# A minibinder against a putative pterin-4-alpha-carbinolamine dehydratase

The surface covered by this 66-residue minibinder was a largely hydrophobic helix face, charged toward one end and bordered by a loop and a strand. It belonged to a putative pterin-4-alpha-carbinolamine dehydratase from Alphaproteobacteria. All structures and outcomes here came from computational prediction, with nothing measured in an assay.

Target sequence: MAERLSEDARKAAVKALSGWSEVAGREAIARVFTFRDFNEAFGFMARVALVAEKNDHHPEWRNVYKTVEVVLATHDAGGVTERDIRLAEAMNAIARQFGVA

Starting binder: SMTKAERVVRLFREAAEEFVGDSPELVKAIVDWAEANKDELAEEVKDWTDERVKRMFREFVKAFKP

Co-folded model of the target and the binder:
């Protein structure tokens, strides 16, 4: 069902995603989220984890104190799919609950 | 007779101890967050099996283990 986006569709989708960019040398999208402290970064990740499990689609991510470094790609499609875009949108929406645009 | 909120906190505690138990600070952060959010969490996972909640945790903790 989830199909690899064309280059044009991917670039358009990333342009519409506040804070996200394409990864150099890899067909993936990435964003770094910065919160006020670890507690907020953790709350963000926990809420994203619930969404990821519901959609059976999980980020490649790393917490360093108050930051969360995220990379999204769909391995079995060999690139970026609508599932990556929807998860990125969900992450942005959850981050806005903490005042992070 | 365990409430839905008590169930979800237990699951979060068990998963934290299982997957990141060598970090007492992280276990405490997880349990404290679950306690603070237990009613919302219970509603979010009301139809999930215990195994599904713990699978979510296995994926989630990858963010803390480079």
């Amino acid at each position: 069902m989830a199909e690899r986006l064309s280059e044009d569709a991917r670039k358009a989708a990333v342009k519409a995603l506040s804070g996200w960019s394409e990864v150099a040398g890899r067909e993936a999208i990435a964003r770094v989220f910065t919160f006020r402290d670890f507690n907020e970064a953790f709350g963000f990740m926990a809420r994203v984890a619930l969404v990821a499990e519901k959609n059976d689609h999980h980020p490649e991510w790393r917490n360093v104190y108050k930051t969360v470094e995220v990379v999204l790609a769909t391995h079995d499609a060999g690139g970026v799919t609508e599932r990556d875009i929807r998860l990125a949108e969900a992450m942005n929406a959850i981050a806005r609950q903490f005042g992070v645009a | 007779s365990m409430t839905k909120a008590e169930r979800v906190v237990r699951l979060f505690r068990e998963a934290a101890e299982e997957f990141v138990g060598d970090s007492p600070e992280l276990v405490k952060a997880i349990v404290d967050w679950a306690e603070a959010n237990k009613d919302e969490l219970a509603e979010e996972v009301k139809d999930w099996t215990d195994e599904r909640v713990k699978r979510m945790f296995r994926e989630f903790v990858k963010a803390f283990k480079p």

## The hydrophobic face under the binder's third helix

The first step was M56F, at a methionine that lay against the target's Ala49, Leu50 and Glu53. It tended to worsen predicted binding. Phenylalanine kept those partners, but the binder's Trp48, Arg52 and Arg55 lost contacts with target Leu50 or Glu53, suggesting that the rigid ring displaced its neighbours.

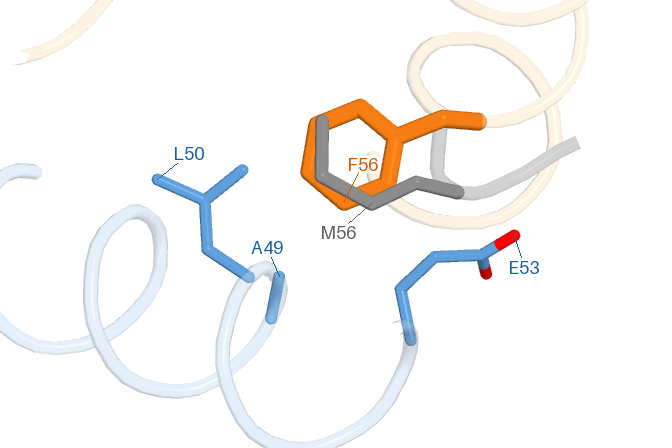
M56F beside target Ala49, Leu50 and Glu53, with the old side chain gray, the new one orange and target residues blue. Throughout, dashed lines are the polar contacts of just the one model drawn; only those that persist from model to model count as bonds in the text.

The binder's Phe64, just past the third helix, touched target Phe38, Phe42, Met45 and Asn63. After F64V, the binder showed a gain in predicted affinity and became the working design. Valine kept the hydrophobic partners, and binder Lys65 formed backbone hydrogen bonds with target Asn63 and Tyr65. The smaller residue probably let the tail settle against the strand.

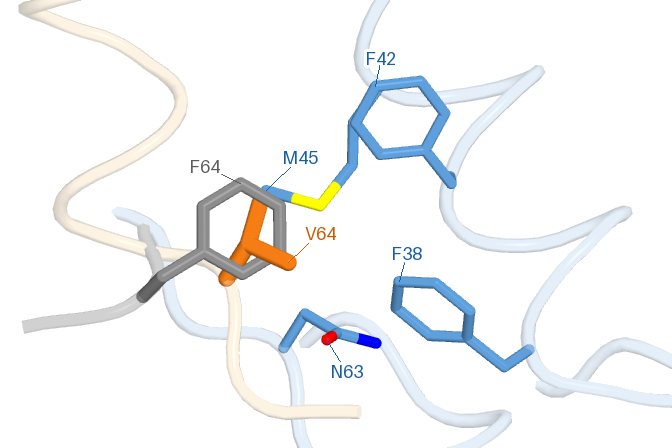
F64V with target Phe38, Phe42, Met45 and Asn63.

Next came F60L, where the binder's ring covered target Phe42, Met45, Ala46 and Ala49. Computed affinity was raised greatly, and the substitution was carried forward. Leucine traded target Ala49 for Trp61, while binder Phe12 and Val61 reached target Phe42 and binder Ile30 reached target Phe38. Removing bulk apparently seated the whole bundle better, despite losses that included the hydrogen bond from binder Asn37 to target Arg47.

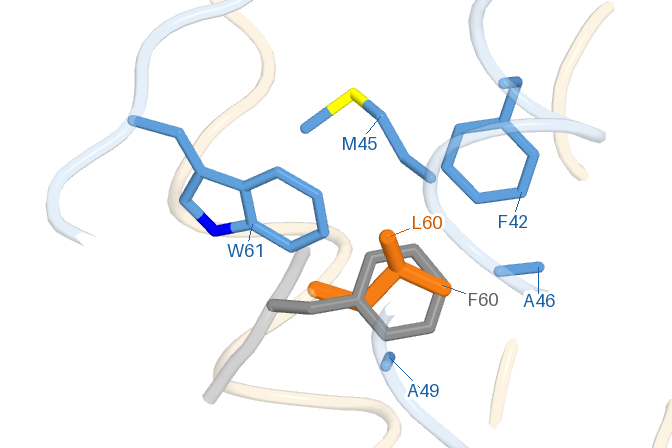
F60L among target Phe42, Met45, Ala46, Ala49 and Trp61.

When L60H replaced that leucine, nestled among target Phe42, Met45, Ala46 and Trp61, modelled binding was severely weakened. Histidine turned toward target Ala49 and His58, with a backbone hydrogen bond to Trp61. A polar ring was presumably a poor match for the hydrophobic patch it left.

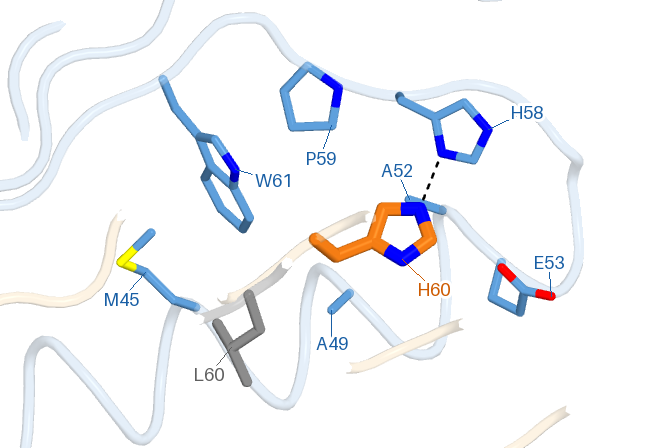
L60H with target Met45, Ala49, His58 and Trp61.

## The two ends of the target helix

The substitution E44F changed a glutamate that rested on target Leu50 and formed a salt bridge with Lys54. It tended to worsen predicted binding. The ring contacted target Leu50, Val51 and Lys54, but that packing seemingly could not repay the lost charge pair.

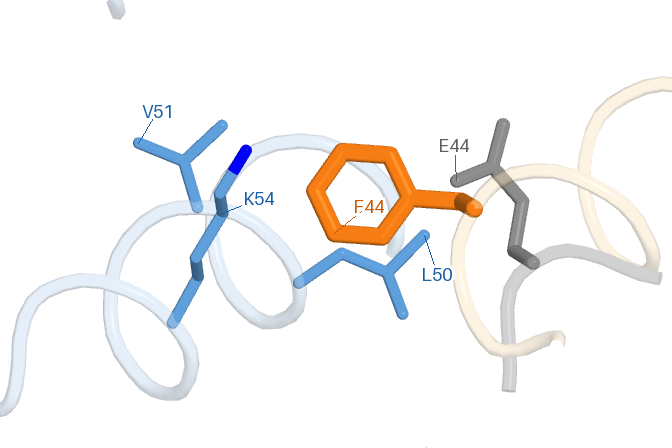
E44F against target Leu50, Val51 and Lys54.

The binder's Arg52 held target Glu53 through packing, a salt bridge and a hydrogen bond to its backbone. After R52Y, computed affinity was on a par with the working design, which kept arginine. Tyrosine still leaned on the glutamate and hydrogen-bonded to it, so this salt bridge looked dispensable.

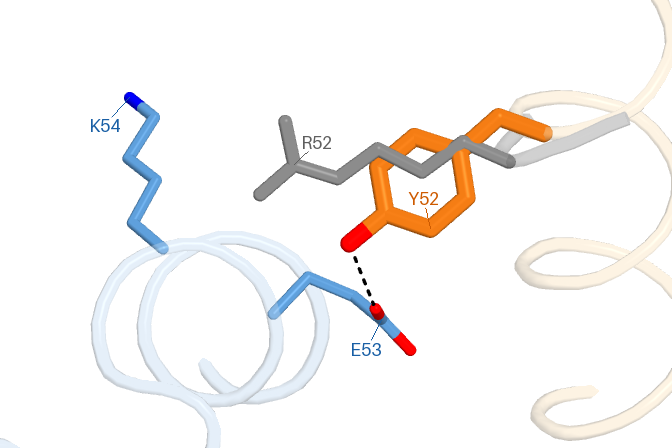
R52Y near target Glu53 and Lys54.

At the aromatic end, I30V shortened an isoleucine touching target Phe38 and Phe42. Predicted affinity was lowered. Valine reached only Phe42, probably being too short to span both rings.

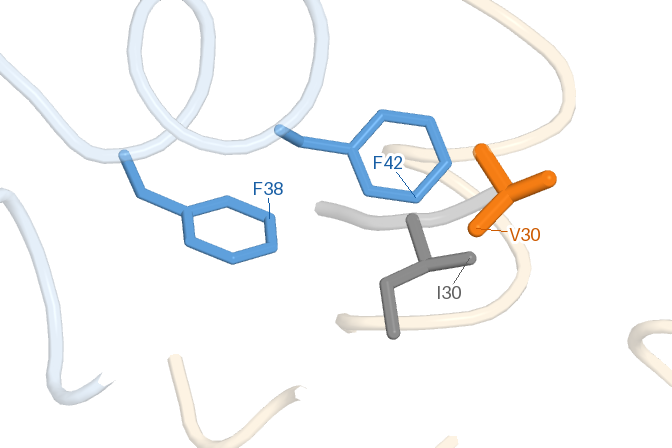
I30V with target Phe38 and Phe42.

When E44Q neutralized the binder's glutamate on target Leu50 and Lys54, modelled binding was weakened. Glutamine kept the packing but offered the lysine only a hydrogen bond, suggesting that the charge mattered.

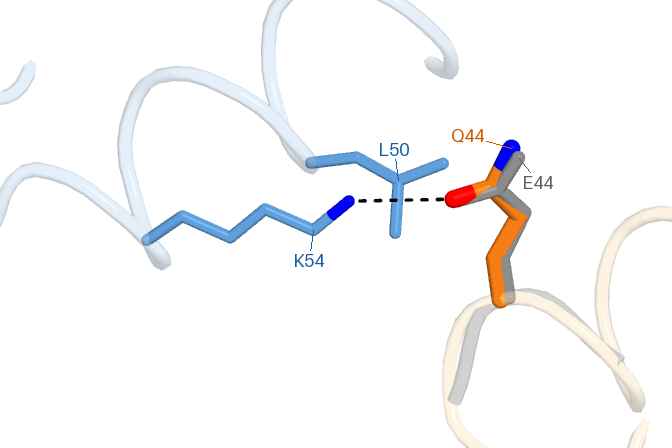
E44Q beside target Leu50 and Lys54.

## The strand edge and the adjoining helix face

The substitution A63G removed a methyl group that sat on target Trp61, at a residue whose backbone paired with target Asn63. It tended to worsen computed binding. The backbone bond survived, but the tryptophan contact disappeared, as did those of binder Phe12 and Val61 with target Phe42 and binder Ile30 with target Phe38. Glycine may also have loosened the end of the helix.

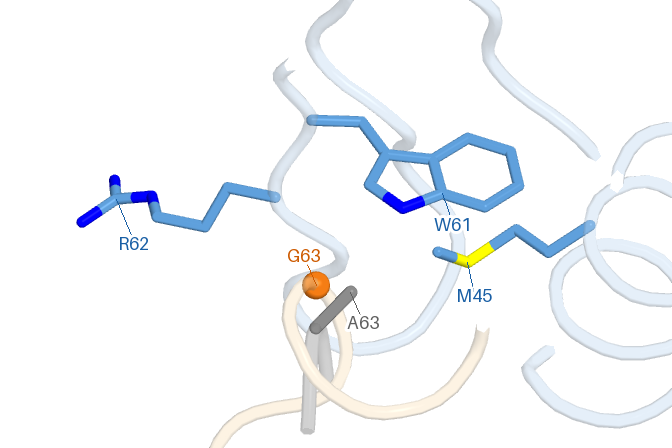
A63G near target Met45, Trp61 and Arg62.

The binder's Val45 only grazed target Leu50. After V45L, the binder showed a large loss in predicted affinity. Leucine made fuller contact there, yet binder Phe12, Ile30 and Val61 lost the same aromatic contacts as with A63G. The added bulk may have tilted the bundle.

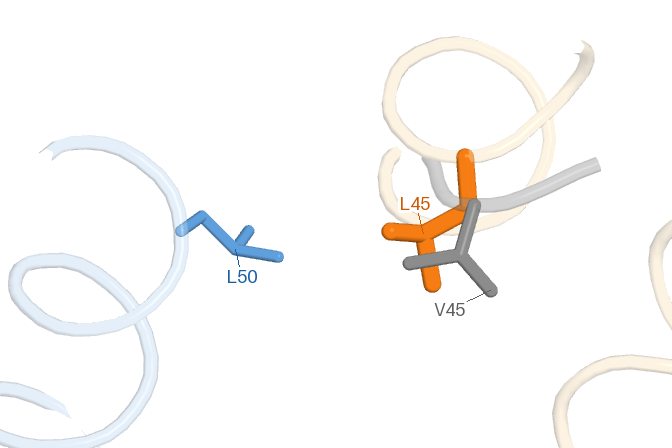
V45L beside target Leu50.

Then came V61L, at a valine resting on target Phe42. Relative to the working design, computed affinity was lowered sharply. Leucine found no stable partner, and although binder Phe57 reached target Phe42, binder Phe12 left it and binder Ile30 left target Phe38. The larger side chain probably forced this cluster to rearrange.

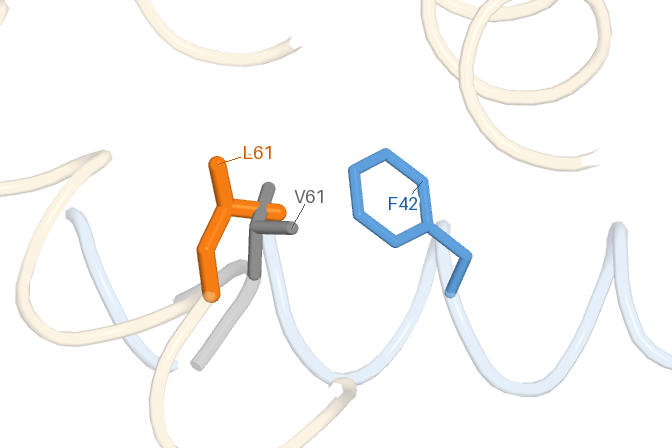
V61L beside target Phe42.

When E44D shortened the binder's glutamate spanning target Leu50 and Lys54, predicted binding was weakened. Aspartate touched the leucine but made no salt bridge. Taken with the phenylalanine and glutamine variants, this implied a need for both charge and reach.

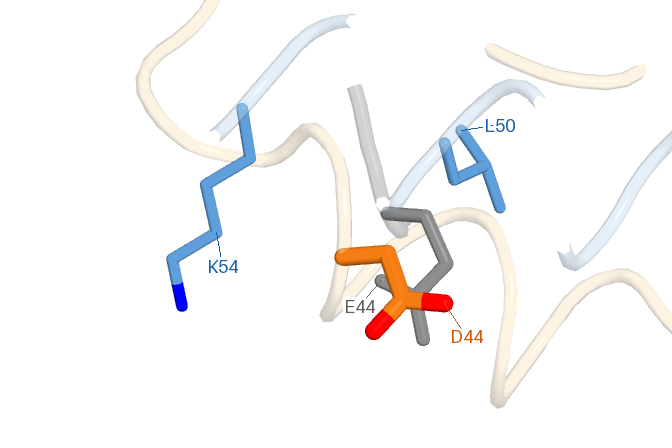
E44D with target Leu50 and Lys54.

## The binder's second helix and the loop before it

The substitution W33L replaced a tryptophan lying across target Phe42, Gly43 and Ala46. It worsened predicted binding greatly. The binder could no longer be placed reliably, leaving no new contacts to interpret. Plausibly, the broad indole had filled the shallow surface over the glycine and alanine in a way leucine could not.

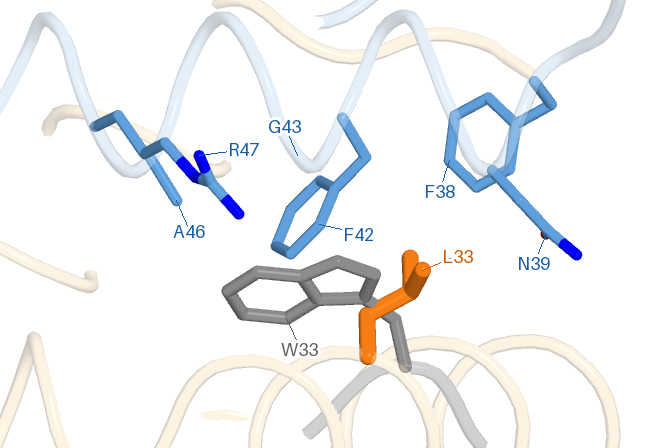
W33L with target Phe38, Phe42, Gly43, Ala46 and Arg47.

The binder's loop residue Asp22 had no lasting contact with the target. After D22E, the binder showed a large loss in computed affinity. Glutamate also stayed clear of the target, while binder Val61 lost its hold on target Phe42. The contacts did not explain so large an effect.

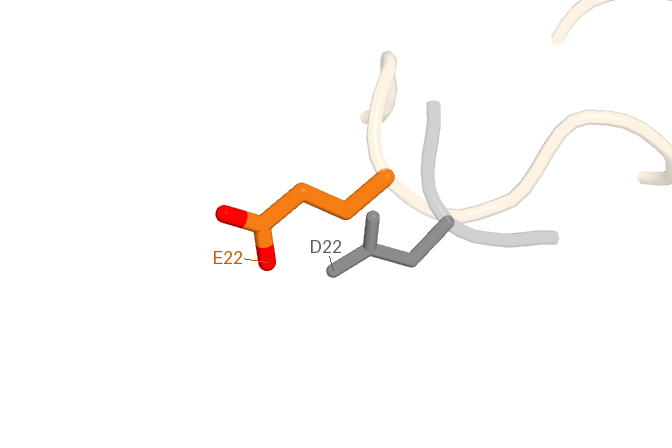
D22E, with no target residue close enough to draw.

## The rim along the binder's third helix and tail

The next step, R52K, exchanged the arginine bonded to the side chain and backbone of target Glu53. Predicted affinity was neither appreciably raised nor lowered, and arginine stayed. Lysine merely lay against the glutamate, suggesting, as tyrosine had, that arginine's particular bonds added little.

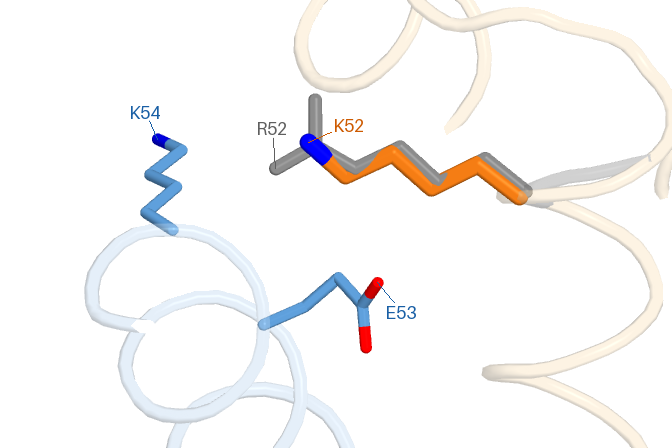
R52K near target Glu53 and Lys54.

When A63W enlarged the binder's alanine beside target Trp61 and Asn63, modelled binding was greatly weakened. Tryptophan retained those contacts and added target Arg62, but binder Phe12 and Val61 left target Phe42, and binder Ile30 left target Phe38. Bulk at the strand probably levered the binder away from those rings.

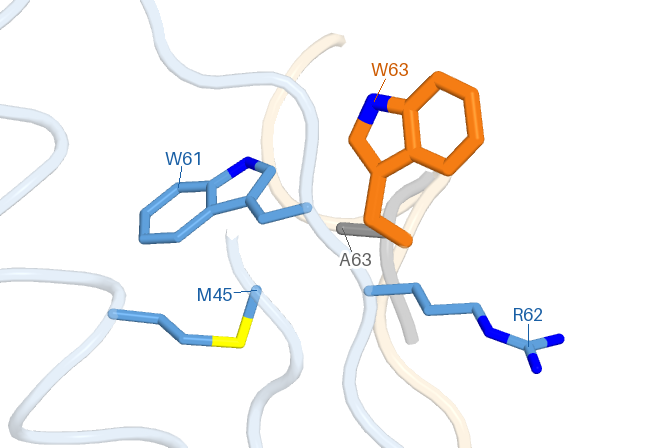
A63W with target Met45, Trp61 and Arg62.

The substitution P66R changed the binder's terminal proline, which had no consistent target partner. It tended to leave predicted binding alone and was not kept. Arginine just brushed target Val64, apparently too lightly to matter.

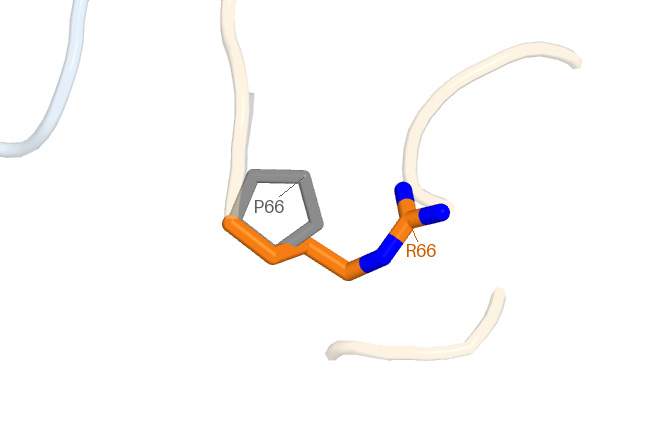
P66R, with no target residue near enough to show.

## The aromatic patch and the target loop

The binder's Ile30 bridged target Phe38 and Phe42. After I30L, the binder showed a large loss in expected affinity. Leucine touched both rings, but binder Trp48 lost target Leu50 and binder Val61 lost target Phe42. Together with the valine result, this suggested that both the length and the branching of isoleucine counted.

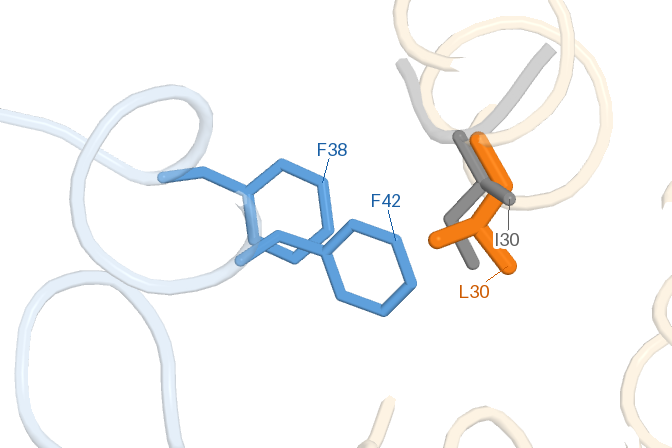
I30L against target Phe38 and Phe42.

The substitution E59F replaced a glutamate that had touched target His58 at the start but had no stable partner in the working design. Predicted affinity was raised, and the change was kept. Phenylalanine lay against target His58, Pro59 and Trp61, whose rings likely suited an aromatic side chain better than a carboxylate.

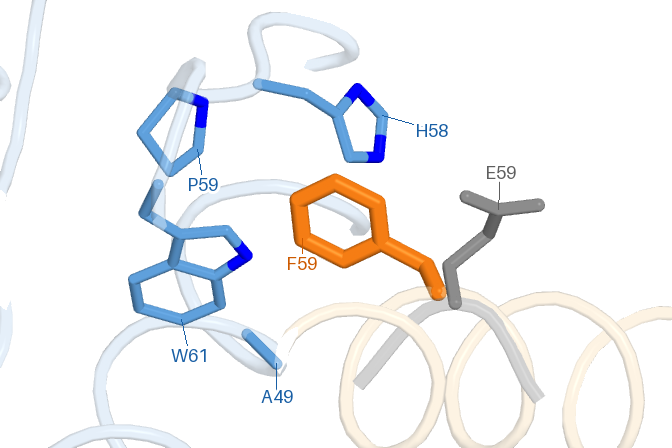
E59F with target Ala49, His58, Pro59 and Trp61.

## The whole interface

The best design combined F64V, F60L and E59F, and its predicted binding was far better than that of the start, with a confidently modelled interface.

Its sequence: SMTKAERVVRLFREAAEEFVGDSPELVKAIVDWAEANKDELAEEVKDWTDERVKRMFRFLVKAVKP

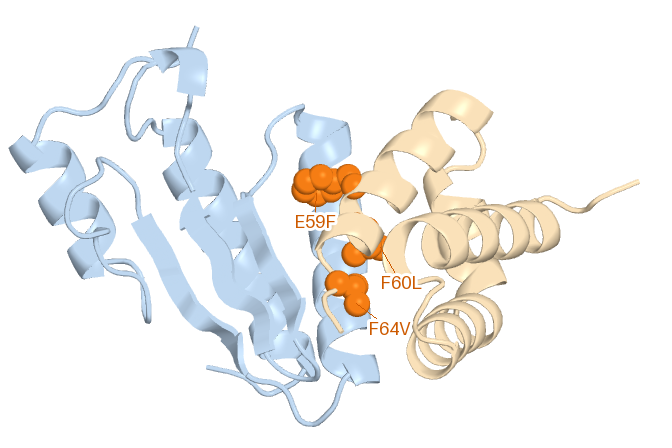
The whole complex, with the target pale blue, the binder pale orange and the side chains changed by E59F, F60L and F64V as orange spheres.

The predictions favored a closely fitted hydrophobic surface around the target's Phe38, Phe42 and Ala46. On the binder, that meant a broad tryptophan at 33, isoleucine at 30, leucine at 60 and compact valines at 61 and 64, with Phe12 alongside. Toward the target's loop and strand, they favored an aromatic ring at binder position 59 and alanine at 63, with backbone pairing to target Asn63. At the charged end, they preferred flexible methionine at binder position 56 and glutamate at 44, long enough to reach target Lys54. Binder positions 52 and 66 tolerated the replacements tried.

The changes to avoid in the binder were extra bulk at 45, 56, 61 or 63, trimming at 30, 33 or 63, altered branching at 30, histidine at 60, loss of the salt bridge at 44, and glutamate in place of Asp22. New local contacts did not help predicted binding when the fit around the target's Phe38 and Phe42 loosened.